# Designing an antibody against a heme oxygenase

The target is biliverdin-producing heme oxygenase from Sphingomonadales: MIAPSSARQALRRQTASDHDRVDQAYSTFDLRSRAGYRAFLRAQADPFLAVEAAIDRFDPAAILPDWPTRRRADLLREDLSDLGEPEPDPALLEIGAAERALGAIYVLEGSRLGGAMLARSVPPDLPGRFIRSTPAPQRWRTLIGLLDEHLVTPMQRDAAVDAAKEVFALFANSAERQKRTNDVE

The starting antibody Fv, its heavy (HC) and light (LC) chains each numbered sequentially: VH: QVQLVQSGPEVKKPGASVKVSCKASGYTFTKYDISWVRQAPGQGLEWLGWINPYTRNKNYAQKFQGRVTMTTDTSTSTASMELRSLRSDDTAVYYCAREKFVFSFFGDRPSVWFSDPWGQGTLVTVSS VL: DIQMTQSPVSLSASVGDRVTITCRASQSVLDYLNWYQQKPGRAPKLLIYYASTLHTGGPSRFSGRGSETEFSLTISSLQPEDFATYYCQQVLGSTSTFGQGTKLEIK

Modelled complex:
């Protein structure tokens, strides 16, 4: 079915295969075990921290004033530290345009909804600051509205889609590397 | 093939307790939660709660807090639900169901739980 | 605490009719809504999950729509085997609630 196009629908449709790759890569971590949960968080560490830091450096206040309230990097670092993981070493990334920042933010904020549902599987005695950081539904709706406001032309939407694909690839690549490390264990 | 086979009908007096069992086969028991749902005669479905067989995490509907206990035995792949201090309005068919999880990590395709399959149901009758 | 209200409570329709059943949530459940079919004397059976995804093997004449607080289940051409009671279920977070059910009678 083709409905009247929105920026959210364009992002969702055009990143569907990238999204599937990420879901495939992360679905193999057994969140019910300490080792699987640790690997799940470790796989996110470098890409999440790199992307969030890149959004911070871009400084998206003009298009998303509440961005500072959406950060989760400290929660992830604390959980990893509690699990005995070494300090992450994220790559330096740059976001060169507002449309690309929105694409990256779309991917990071979308994971919050999934995280809340996944937290049900994680043993309650494991550190869960990151995965239980559930946003209010209104923050997601605010973001979706801003996507439509700022991503009007096909060129603007393509820029956001391209950034979202790059972010998905970072996460998928990291998870695939983490699985190879776990196979050695 | 995936099956949930429940224990047979029970007749109880008010104030007693009942324990309904649910034996799973055809899948890895510890990979999925078990939920419990009841249906009074001629009425709709009422959710009681769920239990995770691996972590032992559980969550009960508030209406049943203090009266219900859900347990699992991984050596026999069996889930059990015990309801205490029975009243006549606890007369119902009690179902267990396997909770499946569709995983979605990123984007706006949220992860979702659903019940599939269901056990055949266990009639519990509470009467004087 | 999320209340799920279905309408109508019951309805009669003929084979071949297009039938729509609605489900309303007292607050947003996003897309976290499932539909179940229950035939008399039988356990419920999953029909649709995540508001609009037809469960594997389900008949293509069934479709789900909606988001947030308003949802519907549509049967595009009613068949005799569709005589059943239909329940919506919200699954937001760690708790769940069913609607009260809609009984579909044929003829």
């Amino acid at each position: 079915m083709i409905a009247p196009s929105s920026a959210r629908q364009a992002l969702r449709r055009q990143t569907a295969s990238d999204h599937d790759r990420v879901d495939q890569a992360y679905s193999t971590f057994d969140l019910r075990s300490r080792a699987g949960y640790r690997a799940f968080l470790r796989a996110q560490a470098d890409p999440f921290l790199a992307v969030e830091a890149a959004i911070d450096r871009f400084d998206p206040a003009a298009i998303l004033p509440d961005w500072p309230t959406r950060r989760r990097a400290d929660l992830l670092r604390e959980d990893l530290s509690d699990l005995g993981e070494p300090e992450p070493d994220p790559a330096l990334l740059e976001i060169g345009a507002a449309e690309r920042a929105l694409g990256a933010i779309y991917v990071l904020e979308g994971s919050r909804l999934g995280g809340a549902m996944l937290a049900r599987s994680v043993p309650p005695d494991l550190p869960g600051r990151f995965i239980r950081s559930t946003p209010a539904p209104q923050r997601w709706r605010t973001l979706i509205g801003l996507l439509d406001e700022h991503l009007v032309t096909p060129m603007q939407r393509d820029a956001a889609v391209d950034a979202a694909k790059e972010v998905f690839a970072l996460f998928a690549n990291s998870a695939e590397r983490q699985k190879r490390t776990n196979d050695v264990e | 093939q995936v099956q949930l086979v429940q224990s047979g009908p029970e007749v109880k007096k008010p104030g007693a307790s009942v324990k309904v069992s649910c034996k799973a086969s055809g899948y890895t028991f510890t990979k999925y939660d078990i939920s419990w749902v009841r249906q009074a005669p001629g009425q709709g479905l009422e959710w009681l709660g769920w239990i995770n067989p691996y972590t032992r995490n559980k969550n009960y509907a508030q209406k049943f807090q203090g009266r219900v206990t859900m347990t699992t035995d991984t050596s026999t792949s069996t889930a059990s639900m015990e309801l205490r201090s029975l009243r006549s309005d606890d007369t119902a068919v009690y179902y267990c169901a396997r909770e499946k999880f569709v995983f979605s990590f990123f984007g706006d395709r949220p992860s979702v739980w659903f019940s599939d399959p269901w056990g055949q149901g266990t009639l519990v009758t509470v009467s004087s | 605490d999320i209340q799920m209200t279905q309408s109508p409570v019951s309805l009669s329709a003929s084979v071949g009719d297009r039938v729509t059943i609605t489900c309303r949530a007292s607050q947003s459940v996003l897309d976290y809504l499932n539909w179940y079919q229950q035939k008399p004397g039988r356990a419920p059976k999953l029909l649709i999950y995540y508001a609009s995804t037809l469960h594997t093997g389900g008949p293509s004449r069934f479709s789900g729509r909606g988001s947030e607080t308003e949802f519907s289940l549509t049967i595009s051409s009613l068949q005799p085997e569709d005589f059943a009671t239909y329940y919506c279920q919200q699954v937001l977070g760690s708790t769940s609630t069913f609607g009260q059910g809609t009984k579909l009678e044929i003829k």

Every structure and every effect on binding here is computed, not measured.

## HC F101Y, F106K and S111R

Problem: Describe how the HC F101Y, F106K, S111R candidate is predicted to bind compared with the incumbent, the starting design.

Solution: It is predicted to bind more weakly and is dropped. No reliable pose emerges. In the incumbent's CDR-H3, Phe101 rests on target Met117 and Leu118, Ser111 grazes the target, and Phe106 nestles among target His19, Val22, Val107, Phe168 and Phe171. Putting charged lysine in that largely hydrophobic pocket is a plausible cost, though no mutation is isolated.

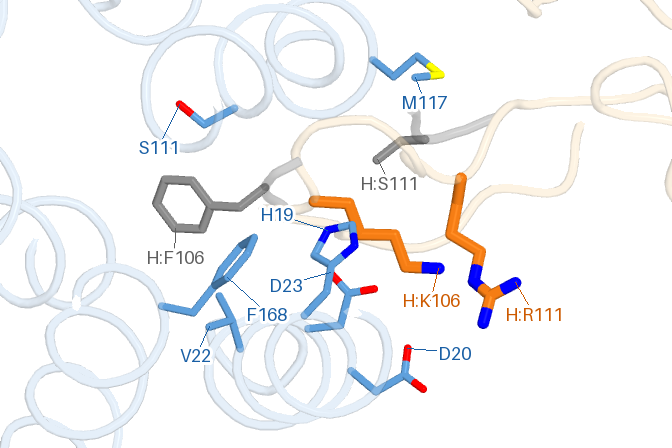
HC F106K and S111R near target His19, Val22 and Phe168, with old side chains gray, new ones orange and target residues blue. Each close-up shows one of several predicted models, with close polar atoms joined by dashes; the discussion ignores those that don't recur across predictions.

## HC P110L

Problem: Is predicted binding lower or higher after HC P110L?

Solution: Neither; it is essentially the same, so the incumbent stays. In CDR-H3, Pro110 lies against target Leu113, whereas leucine finds no lasting contact. HC Arg109 also trades its salt bridge with target Asp23 for a hydrogen bond to the target's Ala16 backbone. The proline's contact appears dispensable.

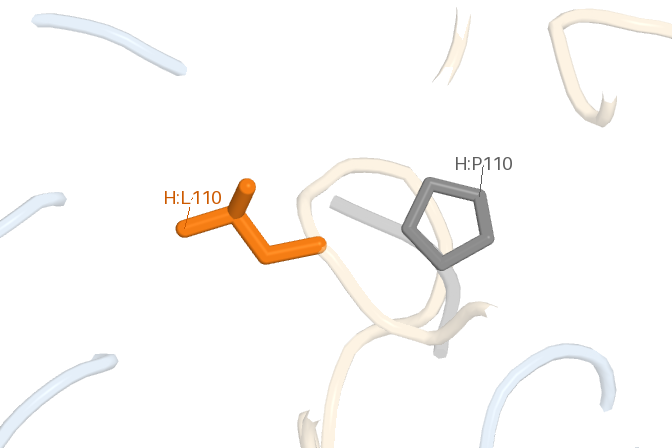
HC P110L, with the old binder laid onto the new pose and no target residue close enough to draw.

## HC Y54K

Problem: Could you say whether the antibody is predicted to attach better after HC Y54K?

Solution: Yes, it attaches better in the model and becomes the incumbent. Tyr54 in CDR-H2 leans on target Arg32. Lysine preserves that packing and adds a salt bridge to target Asp30, which probably explains the gain.

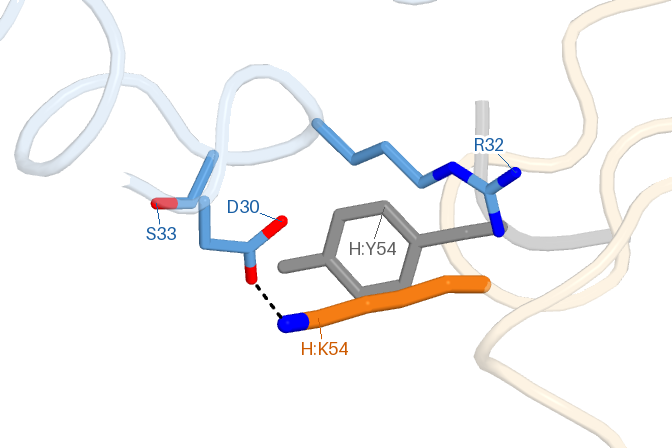
HC Y54K beside target Asp30, Arg32 and Ser33.

## HC N57D and D108S

Problem: Give me a call on HC N57D with D108S: keep, cut or indifferent?

Solution: Cut; predicted binding worsens sharply, and the pose becomes uncertain. In the incumbent, Asn57 in CDR-H2 touches target Pro124, while Asp108 in CDR-H3 forms salt bridges with target Arg8 and Arg12. Neutral serine cannot replace that charge pairing, a likely cost, though N57D may contribute.

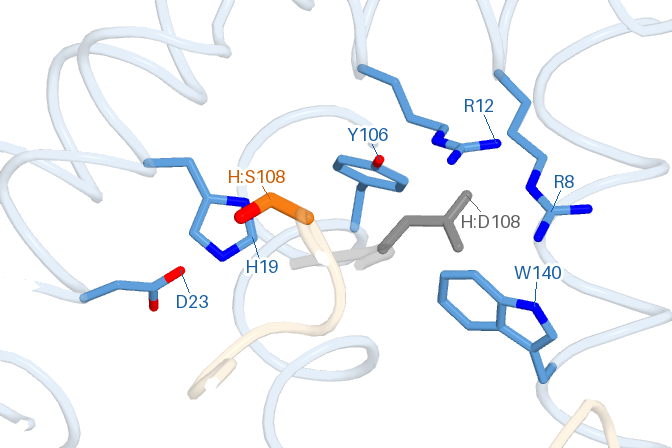
HC D108S laid onto the earlier pose, near target Arg8, Arg12, Tyr106 and Trp140.

## LC G93F

Problem: Describe how the LC G93F candidate is expected to bind compared with the incumbent.

Solution: It is expected to bind more tightly and takes over. Gly93 in CDR-L3 only brushes target Met117. Phenylalanine reaches target Ala116 and Pro135, apparently covering nonpolar surface that glycine leaves unused.

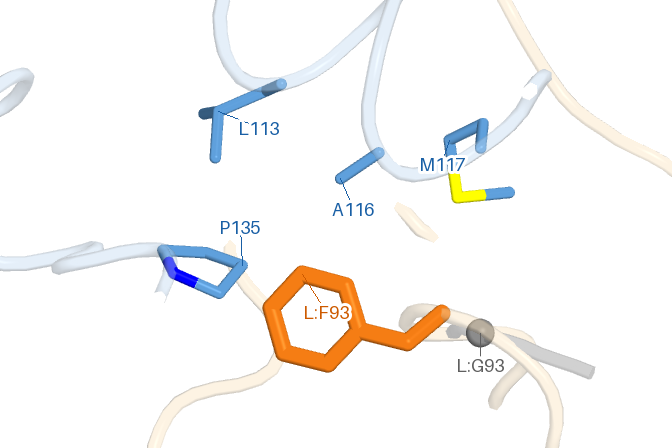
LC G93F among target Leu113, Ala116, Met117 and Pro135.

## HC E99H, HC F105Y and LC F93A

Problem: Is predicted binding lower or higher after HC E99H, HC F105Y and LC F93A?

Solution: Much lower, so the incumbent stays. In CDR-H3, histidine gives up Glu99's salt bridge with target Arg120, while Tyr105 retains phenylalanine's packing and adds a hydrogen bond to target Gln44. LC Ala93 loses the contacts with target Ala116 and Pro135. The lost bridge and lost ring are likely costs, but the effects cannot be separated.

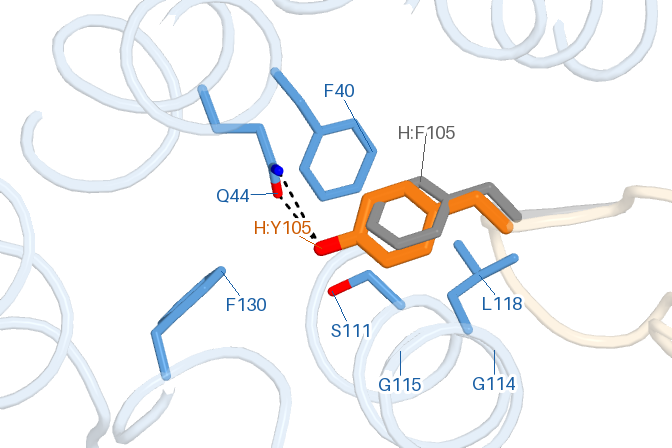
HC F105Y among target Phe40, Gln44, Ser111 and Leu118.

## HC T30V, N52D and F101Y

Problem: Would you say the antibody is predicted to attach better after HC T30V, N52D and F101Y?

Solution: Yes, it attaches better in the model, and all three mutations carry forward. Thr30 in CDR-H1 and Asn52 in CDR-H2 only skim target Arg32. Now Val30 hydrogen-bonds to it through the backbone, and Asp52 forms a salt bridge with it. HC Tyr101 covers target Met117 and Leu118 as phenylalanine does. Contacts also shift around HC residues 104 to 106, so no single mutation earns the credit.

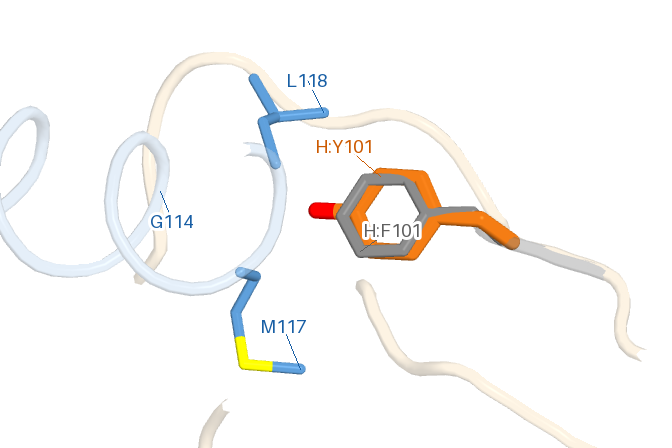
HC F101Y beside target Gly114, Met117 and Leu118.

## HC D108E and LC S94E

Problem: What is your call on HC D108E with LC S94E: keep, cut or indifferent?

Solution: Cut; predicted binding worsens greatly. Like aspartate, HC Glu108 pairs with target Arg8 and Arg12, though the backbone hydrogen bond to Arg12 and packing against target Tyr106 disappear. In CDR-L3, Ser94 has no stable contact, whereas glutamate touches target Arg120 and pairs with Arg132. These contacts do not explain so large a drop.

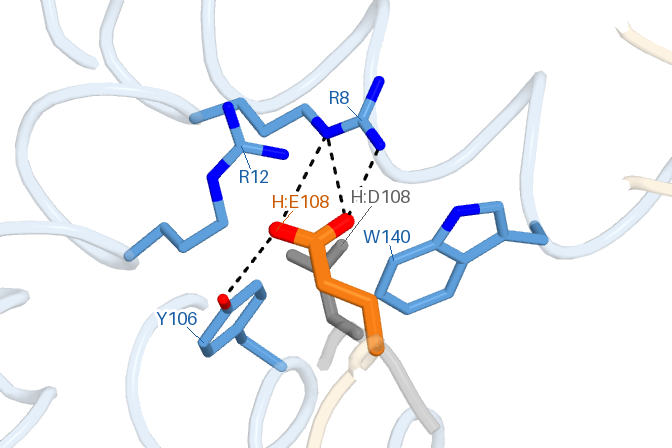
HC D108E near target Arg8, Arg12, Tyr106 and Trp140.

## HC G107V, HC S111G and LC S94E

Problem: Describe how the HC G107V, HC S111G, LC S94E candidate is predicted to bind compared with the incumbent.

Solution: It is predicted to bind more tightly and becomes the incumbent. In CDR-H3, Val107 keeps glycine's backbone hydrogen bond with target Gly110 and adds packing against that residue, Leu113 and Trp140. HC position 111 holds no contact before or after, and LC Glu94 reaches target Arg120. Valine's nonpolar packing plausibly helps, though it is not tested alone. S94E evidently need not be harmful.

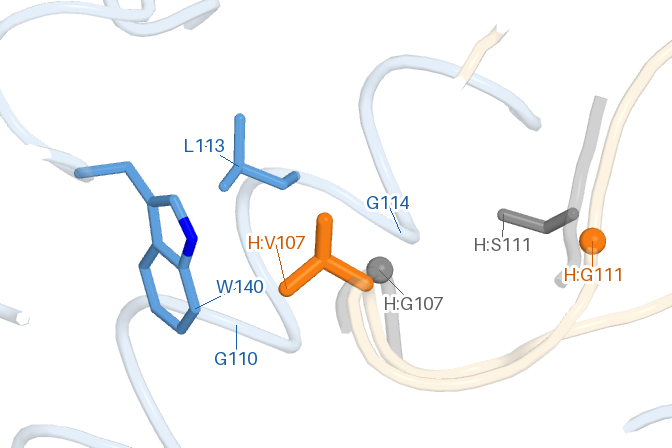
HC G107V and S111G near target Gly110, Leu113, Gly114 and Trp140.

## HC D108I

Problem: Is predicted binding lower or higher after HC D108I?

Solution: Far lower, and the candidate is dropped. Isoleucine fits against target Arg12, Tyr106 and Phe168 but forfeits aspartate's salt bridge to Arg8 and hydrogen bond to Tyr106. This lone mutation suggests that hydrophobic contact cannot replace an acid beside these arginines.

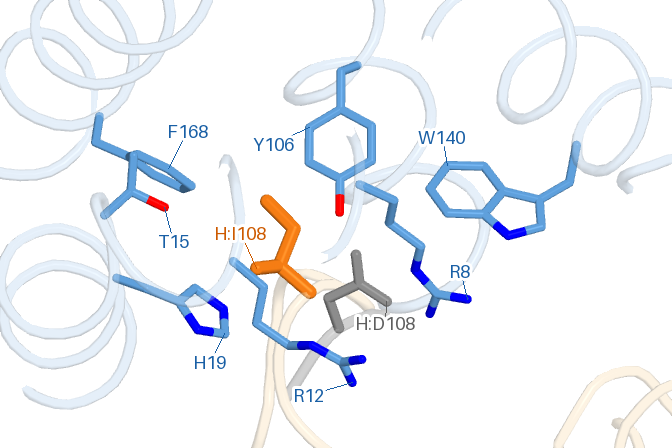
HC D108I among target Arg8, Arg12, Tyr106 and Phe168.

## HC D52S

Problem: Could you tell me whether the antibody is expected to attach better after HC D52S?

Solution: No, it is expected to attach about as before, so Asp52 stays. Serine loses the salt bridge to target Arg32 and scarcely reaches it, while LC Glu94 gains one with target Arg132. Either the Asp52 bridge matters little or the new one compensates.

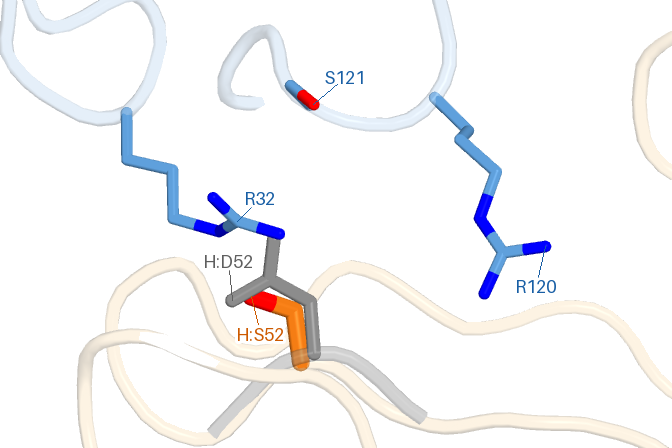
HC D52S near target Arg32, Arg120 and Ser121.

## HC V107P, LC F93G and LC E94S

Problem: Give me a call on HC V107P, LC F93G and LC E94S: keep, cut or indifferent?

Solution: Cut; predicted binding falls steeply. HC Pro107 still touches target Gly110 and Trp140, but it has no amide hydrogen, and valine's backbone hydrogen bond to Gly110 vanishes. The LC reversions give up Phe93's packing on target Leu113, Ala116 and Thr134, and Glu94's contact with target Arg120. Each loss may contribute.

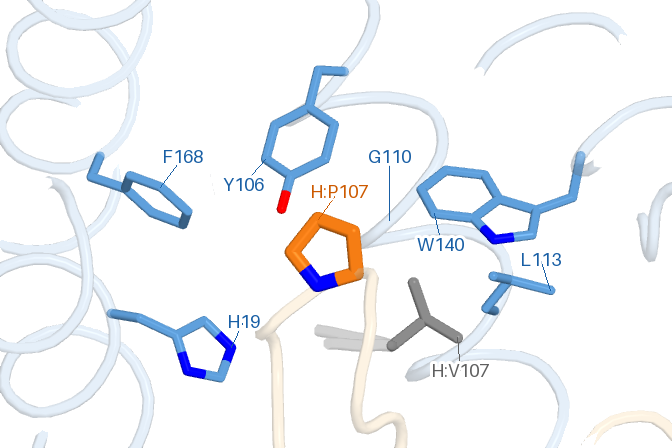
HC V107P near target Tyr106, Gly110, Leu113 and Trp140.

## HC D108E and R109G

Problem: Describe how the HC D108E, R109G candidate is predicted to bind compared with the incumbent.

Solution: It is predicted to bind more tightly, and both mutations are kept. HC Asp108 pairs with target Arg8; the longer glutamate also pairs with Arg12 and packs against target Tyr106 and Trp140. HC Gly109 surrenders arginine's salt bridges to target Asp20 and Asp23. Since D108E also appears in a much poorer candidate, context seems to matter: a flexible neighboring glycine may help glutamate settle, though other positions differ too.

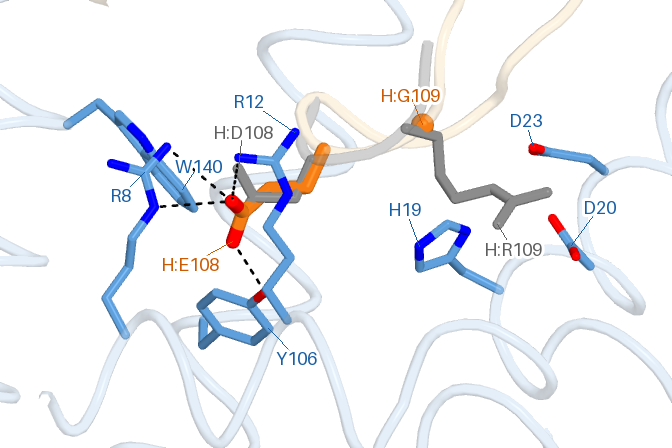
HC D108E and R109G near target Arg8, Arg12, His19, Asp20 and Asp23.

## HC F103W

Problem: Is predicted binding lower or higher after HC F103W?

Solution: Neither; it is essentially unchanged, so Phe103 remains. Both rings lie against target Asp23, Tyr26, Ser27 and Leu118 from CDR-H3. Tryptophan also reaches target Phe40, but HC Phe105 loses touch with target Phe171. The extra bulk seems tolerated without benefit.

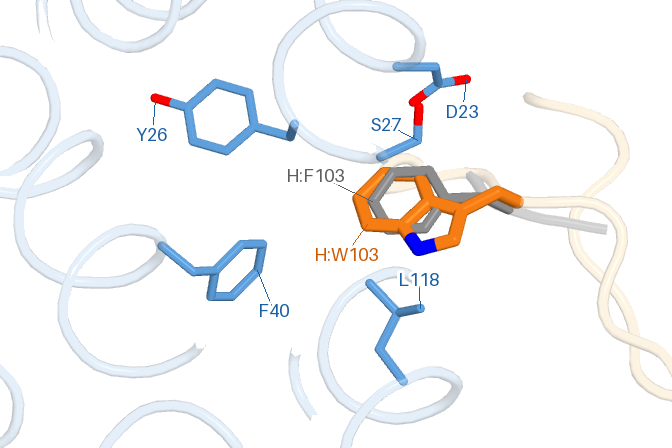
HC F103W among target Asp23, Tyr26, Ser27, Phe40 and Leu118.

## The final design

The best design is the HC D108E, R109G candidate, which has a confidently modelled interface and is predicted to bind far better than the start. It carries HC T30V, N52D, Y54K, F101Y, G107V, D108E, R109G and S111G, plus LC G93F and S94E.

Its sequence: VH: QVQLVQSGPEVKKPGASVKVSCKASGYTFVKYDISWVRQAPGQGLEWLGWIDPKTRNKNYAQKFQGRVTMTTDTSTSTASMELRSLRSDDTAVYYCAREKYVFSFFVEGPGVWFSDPWGQGTLVTVSS VL: DIQMTQSPVSLSASVGDRVTITCRASQSVLDYLNWYQQKPGRAPKLLIYYASTLHTGGPSRFSGRGSETEFSLTISSLQPEDFATYYCQQVLFETSTFGQGTKLEIK

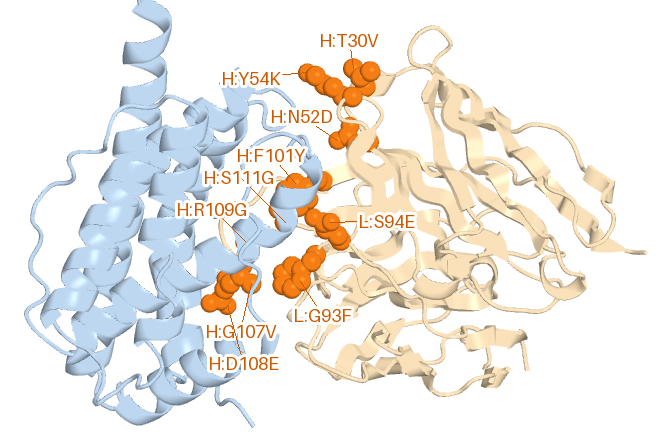
The whole final complex, with the target pale blue, the binder pale orange and side chains that differ from the start as orange spheres.

## What this target wants

The predictions favor an aromatic CDR-H3 lying against the target's helices. HC Tyr101, Phe103, Phe105 and Phe106 cover a largely nonpolar surface that includes target Val22, Tyr26, Phe40, Met117, Leu118 and Phe168. HC Val107 adds packing while keeping its backbone hydrogen bond to target Gly110.

Around that core, they favor matched charges: an acid at HC 108 for target Arg8 and Arg12, HC Asp33 and Glu99 for target Arg120, and HC Lys54 for target Asp30. Phenylalanine at LC 93 suits the patch around target Leu113 and Ala116. HC Asp52, Arg109 and Pro110 appear replaceable, and a larger ring at HC 103 brings no predicted gain.

The clearest thing to avoid is losing the acid at HC 108. Lysine at HC 106, histidine at HC 99, proline at HC 107 and shrinking LC Phe93 also look unfavorable, though each accompanies other mutations.